# Tuning a minibinder against GldH

The target is the gliding motility lipoprotein GldH from Bacteroidota.

Target sequence: MYFQYATLPENGWNKDSTLGFDFQIDDTAVSYNVTLNSRNTSDYPYQNLWLFLKQSQPDSIIKNDTINYYLADDYGKWLGSGIGSLYQMPVLWQQNMKFPKSGKYHIAIGHGMRDSILIGITEIGLKIEKVKP

Starting binder: SEDEEIEKELEKFNFKNPSEDQYRDMIISYKFARWLKRKGVKDEDLDDKKIKKYFKKFAKKYPKDAKFYLKQQAKKPKFDDLYFFIAYVLNQ

In silico complex, binder last:
């Protein structure tokens, strides 16, 4: 199982800045679930978060995805569970996926919001776990 | 319909857990960006003031969409797909 958080600066997440995650896949026959986690304060100004994800494979093939997911509902209630003063929102990015090659993978994550410096996101997490048979 | 066309175009994006109203806001935001493209508007020429002026014109053609969108934009925290879709659509 891989589960790591990248911490964002207290003064915000620069639009040109990406968060990097490096992980190893040894078994290409096993299915995995890949979960993103966001942690935000109540100062986050939006209901949603646009993310750009770039996955680099051991064979140098790159896969891109663009995700929009909601941290609050229509009434402004934070959807994430509380962790002290933070709200954590897990989202399943990939379900029952198999990786095509064994080796080292890299995922780079940037934000797609309008702000050059996005406040209120404190951490982005990536979890990769085997799906039990 | 135009909404159905937009829903088809939105399938390329990975949306996670939108409410019905948030999804409707996405459709309206994308529709505005398409409307700007049809008017020949360039992304590099836009700022917040110009976007507001164009949205007032958009509201004349799509009054129900504009009314719904503006109601949602008064919420805190607010929804913001408009800038994203403007950048995406105008640079296609």
């Amino acid at each position: 199982m891989y589960f790591q958080y990248a911490t964002l600066p207290e003064n915000g997440w620069n639009k040109d800045s990406t968060l990097g995650f490096d992980f190893q896949i040894d078994d290409t026959a096993v299915s995995y679930n890949v979960t993103l986690n966001s942690r935000n304060t109540s100062d986050y100004p939006y209901q949603n978060l646009w993310l750009f994800l770039k996955q680099s494979q051991p064979d140098s093939i790159i896969k891109n995805d663009t995700i929009n997911y909601y941290l609050a509902d229509d009434y402004g209630k934070w959807l994430g569970s509380g962790i002290g003063s933070l709200y954590q929102m897990p989202v399943l990015w990939q379900q029952n996926m198999k990786f095509p090659k064994s080796g080292k993978y890299h995922i780079a994550i940037g934000h797609g919001m309008r702000d050059s410096i996005l406040i209120g996101i404190t951490e982005i997490g990536l979890k990769i776990e085997k799906v039990k048979p | 319909s135009e909404d159905e066309e937009i829903e088809k175009e939105l399938e390329k994006f990975n949306f996670k857990n939108p409410s019905e109203d948030q999804y409707r806001d996405m459709i309206i935001s994308y529709k505005f960006a398409r409307w700007l493209k049809r008017k020949g508007v360039k992304d590099e020429d836009l700022d917040d003031k110009k976007i507001k002026k164009y949205f007032k014109k958009f509201a004349k053609k799509y009054p129900k969409d504009a009314k719904f969108y503006l109601k949602q934009q008064a919420k805190k925290p607010k929804f913001d797909d408009l800038y994203f879709f403007i950048a995406y659509v105008l640079n296609q």

The structures and binding outcomes here are all predictions, with no experimental measurements behind them.

## The paired strand and nearby contacts

Trial 1 changes the binder by K16R, K76Y and F84A. For this variant, we'd expect weaker binding than for the starting design, which remains the template, meaning the best design so far.

In the template, K16 pairs its backbone with target N68 and lies against target Y69 and V91. Binder K76 only grazes target G76, while F84 covers target W50, F52 and T66. The variant cannot be placed on the target reliably. Losing the F84 ring is a plausible cost, but the three changes can't be separated.

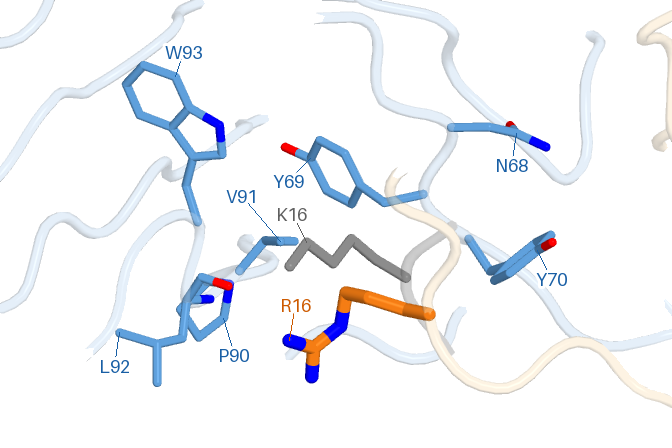
K16R near target N68, Y69 and V91, with the old side chain in gray, the new one in orange and target residues in blue. These views use one predicted model apiece and draw its polar contacts as dashes; the text follows the consensus of the predictions, so the two can differ.

Trial 2 is N14M, and scoring it suggests far better binding, so it enters the template. N14, on the binder's strand, hydrogen-bonds to target D65, touches target I67 and pairs its backbone with target T66 and N68. M14 has no consistent target contact in this model, so the contacts don't explain the gain.

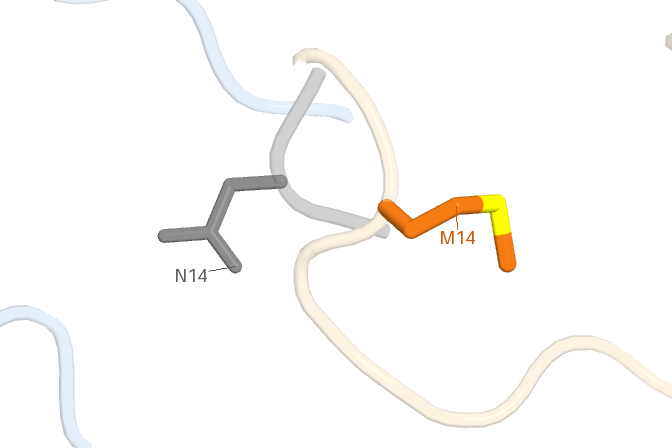
N14M, with the old binder laid onto the new pose and no target residue close enough to draw.

Trial 3 combines K16F, Q22M and P77Y. The binder's predicted hold on the target is stronger, and all three carry forward.

F16 pairs its backbone with target N68 and sits against target I67, V91 and W93, a hydrophobic patch that should suit a ring better than a charged lysine. In helix 2, M22 gives up hydrogen bonds to target Q47 and A72 and rests on target N68 and Y70. In the binder's loop, Y77 keeps proline's contacts with target P45, G76 and W78, and hydrogen-bonds to the backbone of target S42 in place of a bond to Q47. No single change can claim the gain.

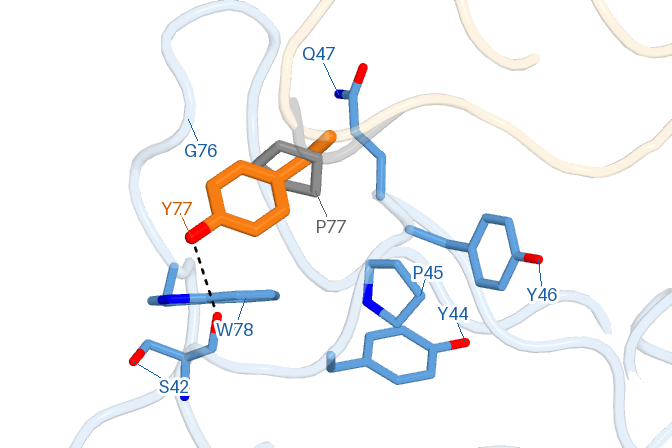
P77Y beside target S42, Y44, P45, G76 and W78.

## Around target Y70 and D74

Trial 4 makes M22Q and F79S. Their predicted affinity exceeds the template's, and both are kept.

The restored Q22 again hydrogen-bonds to target Q47 and the backbone of target A72. At loop position 79, phenylalanine touches target Q47, N48 and Y70, whereas serine touches only Y70. Binder P18 also regains target Y70, and S19 its bond to target D74. A smaller residue at 79 may let its neighbors settle, though the glutamine could equally be responsible.

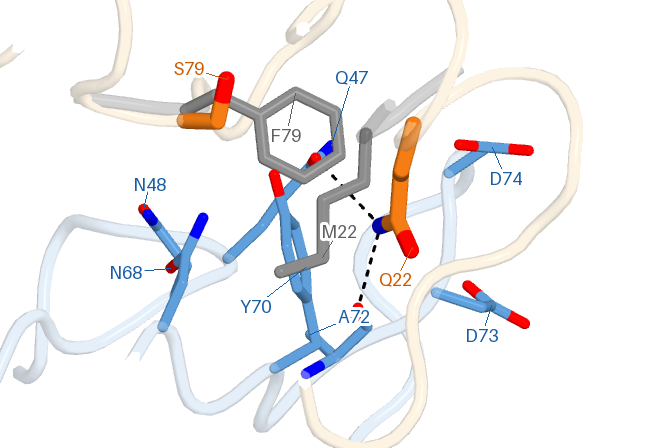
M22Q and F79S around target Q47, Y70, A72 and D74.

Trial 5 pairs P18W with D21Y. We'd expect binding on par with the template's, so neither is kept. W18, in the loop after the strand, leans on target Y70 just as proline does. In helix 2, Y21 rests against target D74 and removes a close pairing of negative charges. That sounds helpful, but the two larger rings bring no evident net benefit.

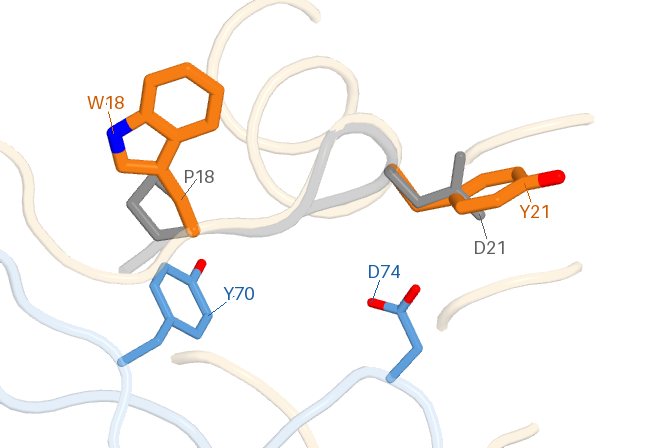
P18W and D21Y next to target Y70 and D74.

Trial 6 brings D21M, D81F and Y83Q. Scoring them suggests far poorer binding, and the template stands.

Binder D81, in the loop before helix 5, hydrogen-bonds to target N48, W50, N68 and Y70. F81 still touches W50, N68 and Y70, but its ring cannot replace those bonds. M21 hardly reaches target D74, and Q83 stays against target R114 as tyrosine does. The lost polar network at 81 is the likeliest cause, although this trial doesn't isolate it.

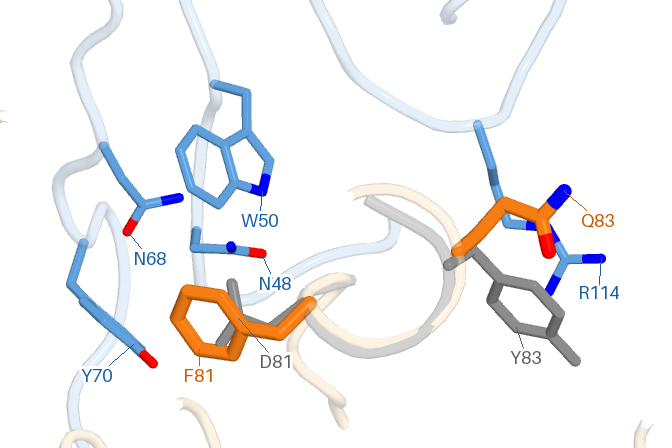
D81F and Y83Q with target N48, W50, N68, Y70 and R114.

## The strand and the loop near target P45

Trial 7 makes the reversions M14N and Y77P. The modelled hold on the target is essentially unchanged, so the template keeps M14 and Y77.

In the current template, M14 lies against target D65, I67 and W93. N14 loses W93 but hydrogen-bonds to D65, and both pair their backbones with target T66 and N68. P77 trades target P45 for Y46 and Q47 while keeping the backbone bond to Q47. The tie is surprising after trial 2: methionine's advantage may depend on its surroundings, or proline may offset its loss.

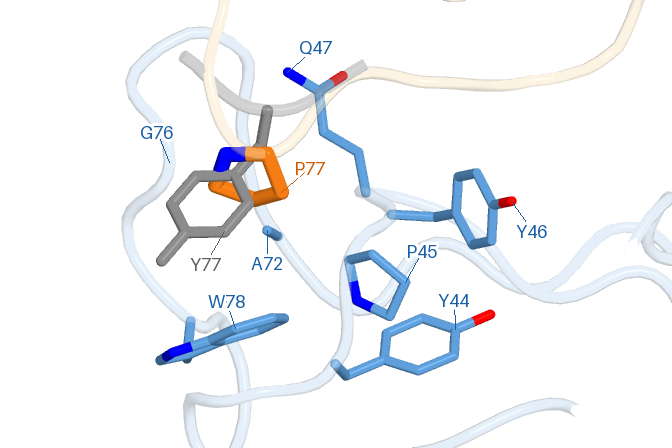
Y77P among target P45, Y46, Q47 and G76.

Trial 8 is Y77R alone. Its computed affinity about equals the template's, and Y77 stays. Arginine adds a hydrogen bond to the backbone of target Y44 and contacts with target Y46 and W78. Tyrosine, proline and arginine can all bond to target Q47 through their own backbone, which may explain the tolerance here.

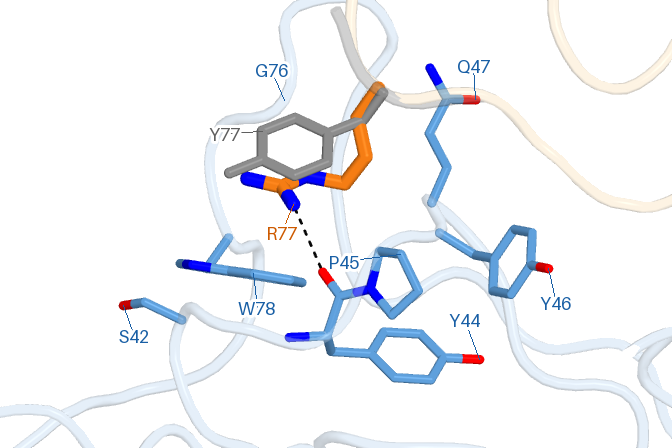
Y77R near target Y44, P45, Y46, Q47 and W78.

## Helix 2 and the strand beside target Y70

Trial 9 tries M26W in helix 2. We'd expect this variant to bind about as well as the template, which is retained. Both side chains rest on target Y70. Binder Q22 gains a hydrogen bond to that tyrosine but loses the one to target A72, so the extra bulk seems only to rearrange contacts.

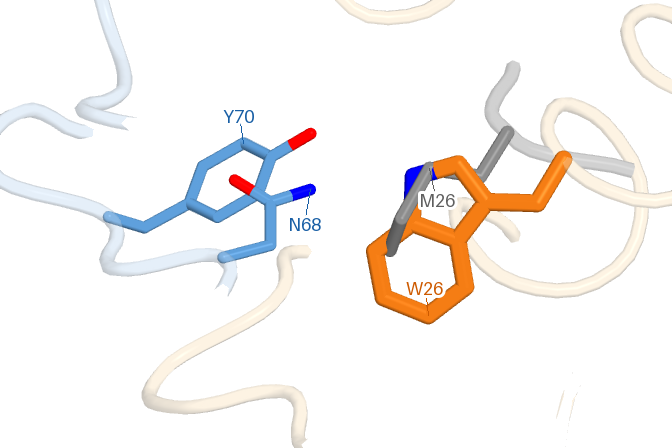
M26W beside target N68 and Y70.

Trial 10 combines F16D and P18K. Scoring the pair suggests much poorer binding, and both are dropped.

F16 contacts target I67, V91 and L92 and pairs its backbone with target N68 and Y70. D16 keeps only the V91 contact, and binder D81 also loses its bond to target N68. K18 still touches target Y70, as proline does. A carboxylate is costly to bury against hydrophobic residues, so position 16 is the main suspect, though replacing the rigid proline could contribute.

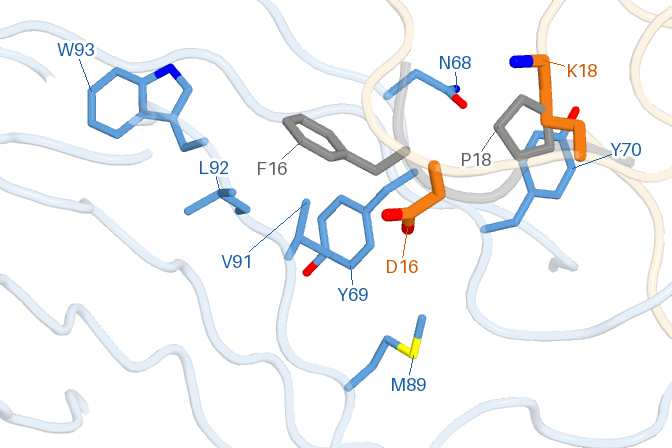
F16D and P18K with target N68, Y70, V91 and L92.

Trial 11 is M26I. The predicted hold on the target is about the same, so M26 remains. The branched isoleucine meets target Y70 as methionine and tryptophan do, suggesting that this contact is undemanding about shape. New contacts from binder F15 to target W50 and from F16 to target Y69 make no apparent difference.

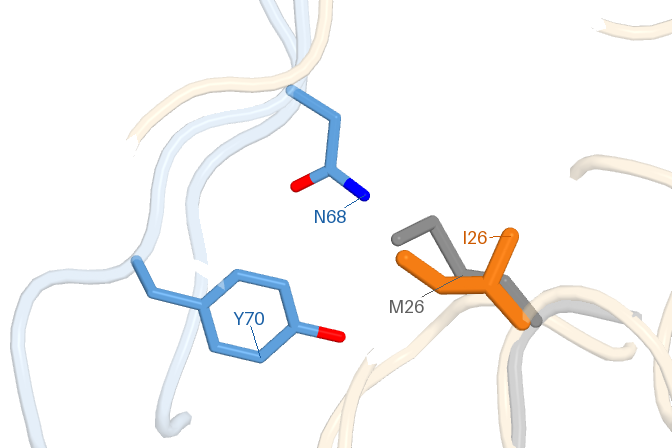
M26I next to target N68 and Y70.

## Around target R114, W50 and N68

Trial 12 puts Y83E into helix 5. The expected affinity matches the template's, and the change is not kept. Glutamate preserves tyrosine's contact with target R114 and adds a salt bridge, while binder K75 forms another with target D74. Charge pairs often repay little more than the cost of shedding water, which may be the case here.

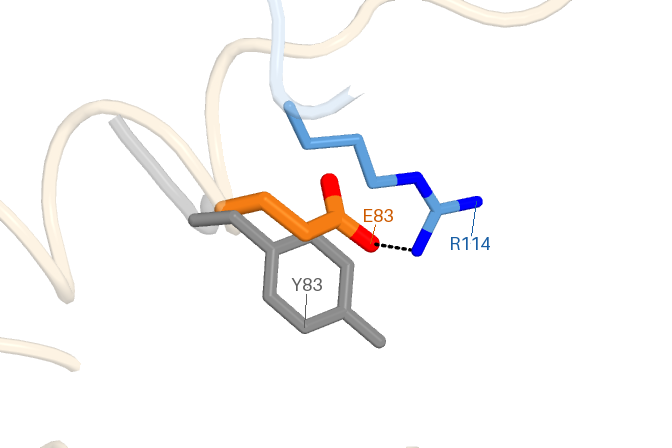
Y83E facing target R114.

Trial 13 makes M26L and D80L. We'd expect binding level with the template's, which stays as it is.

Binder D80 uses its backbone to hydrogen-bond to target N48 and W50, and also bonds to the backbone of target R114. L80 retains only the contact with target Y46, and L26 just brushes target W50 and Y70. Binder F15, F16 and Q22 pick up some packing, but the contacts don't clearly explain why the lost bonds cost so little.

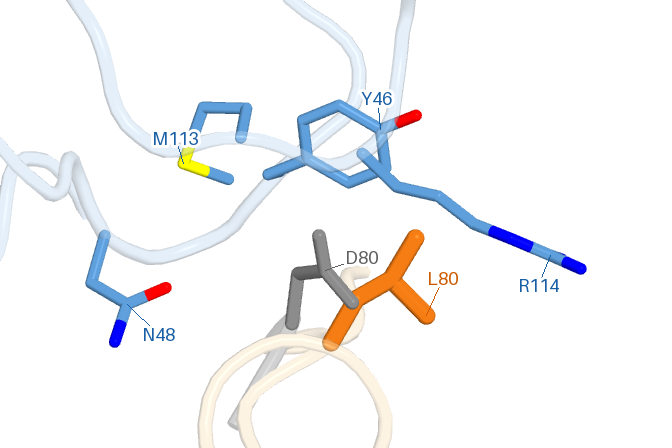
D80L among target Y46, N48, M113 and R114.

Trial 14 is D81N. Scoring it suggests better binding, and it joins the template.

N81 hydrogen-bonds to the same target residues as aspartate: N48, W50, N68 and Y70. Nearby, binder S79 gains a bond to target Q47. Asparagine has nearly the same shape, carries no charge, and can donate as well as accept hydrogen bonds. It probably satisfies this site at a lower cost of burial. That also fits trial 6, where phenylalanine removes the charge but sacrifices the bonds.

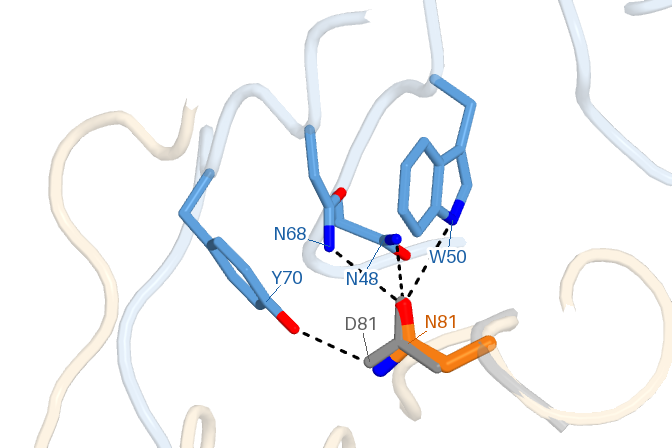
D81N surrounded by target N48, W50, N68 and Y70.

Trial 15 makes the same change next door, D80N. The modelled hold on the target is unchanged, so D80 stays. N80 keeps the backbone bonds to target N48 and W50 and still touches target Y46 and M113. It removes a negative charge near target D115, but the bond to target R114 goes, as does binder S79's bond to target Q47. These effects may cancel.

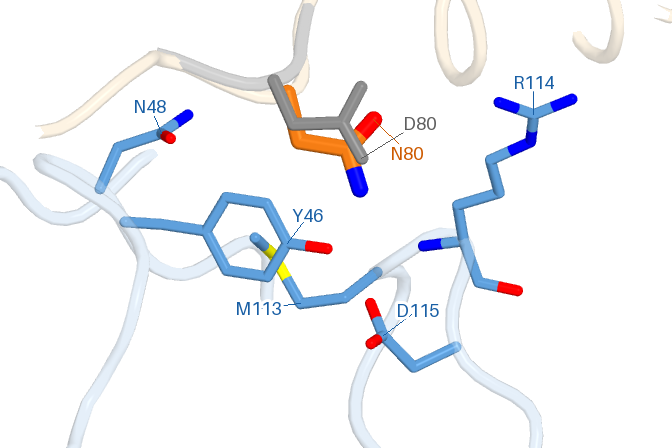
D80N near target Y46, N48, M113, R114 and D115.

Trial 16 pairs F16I with M26I. Their predicted affinity is about equal to the template's, and neither is adopted. I16 keeps the backbone pairing with target N68 and Y70 and the contacts with target I67, Y69 and V91, though it no longer reaches L92 or W93. I26 rests on target Y70, which M26 only skims in this template. Set beside trial 10, this suggests that hydrophobic character matters more at 16 than an aromatic ring.

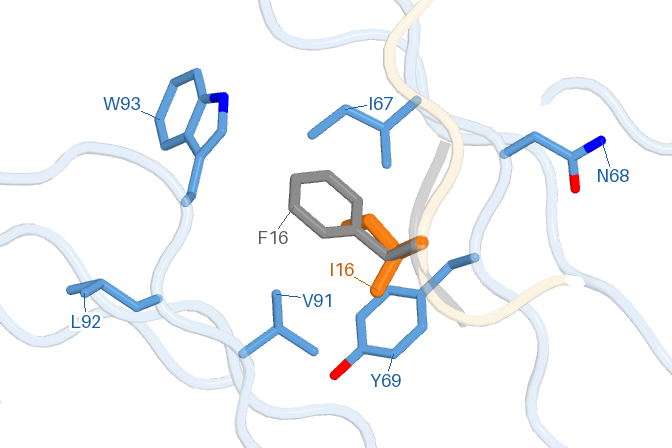
F16I with target I67, Y69, V91, L92 and W93.

## What GldH wants from a binder

The best design is the template from trial 14. It differs from the start by N14M, K16F, P77Y, F79S and D81N, and is predicted to bind far better, with a confidently modelled interface.

Final binder: SEDEEIEKELEKFMFFNPSEDQYRDMIISYKFARWLKRKGVKDEDLDDKKIKKYFKKFAKKYPKDAKFYLKQQAKKYKSDNLYFFIAYVLNQ

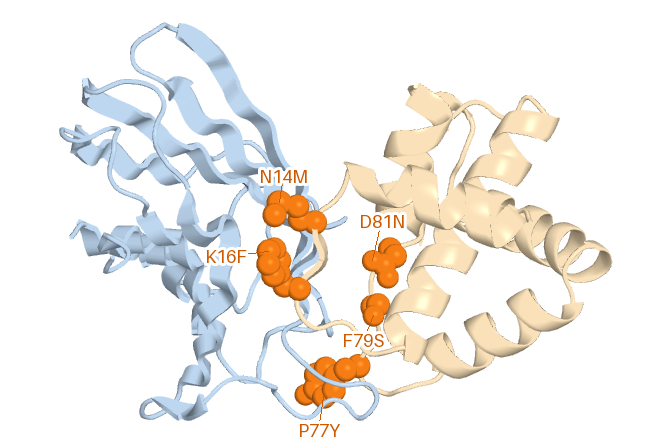
The final complex, with the target pale blue, the binder pale orange and the side chains that differ from the start as orange spheres.

The predictions favor a binder strand paired with target T66, N68 and Y70, carrying phenylalanine or isoleucine at 16 against target I67 and V91. Methionine is favored at 14, although its advantage may depend on context. At 81 they favor a compact, neutral hydrogen-bonding residue, asparagine, between target N48, W50, N68 and Y70. Glutamine at 22 and serine at 79 are favored as a pair near target Q47.

Binder F13, F84 and F85 cover target W50 in the final model and look worth keeping, though none is tested alone. Positions 26, 77, 80 and 83 accept quite different side chains, and extra bulk or a new salt bridge there need not improve predicted binding. The main things to avoid, each inferred from a combined trial, are an acidic residue at 16, a bulky nonpolar one at 81 and loss of the ring at 84.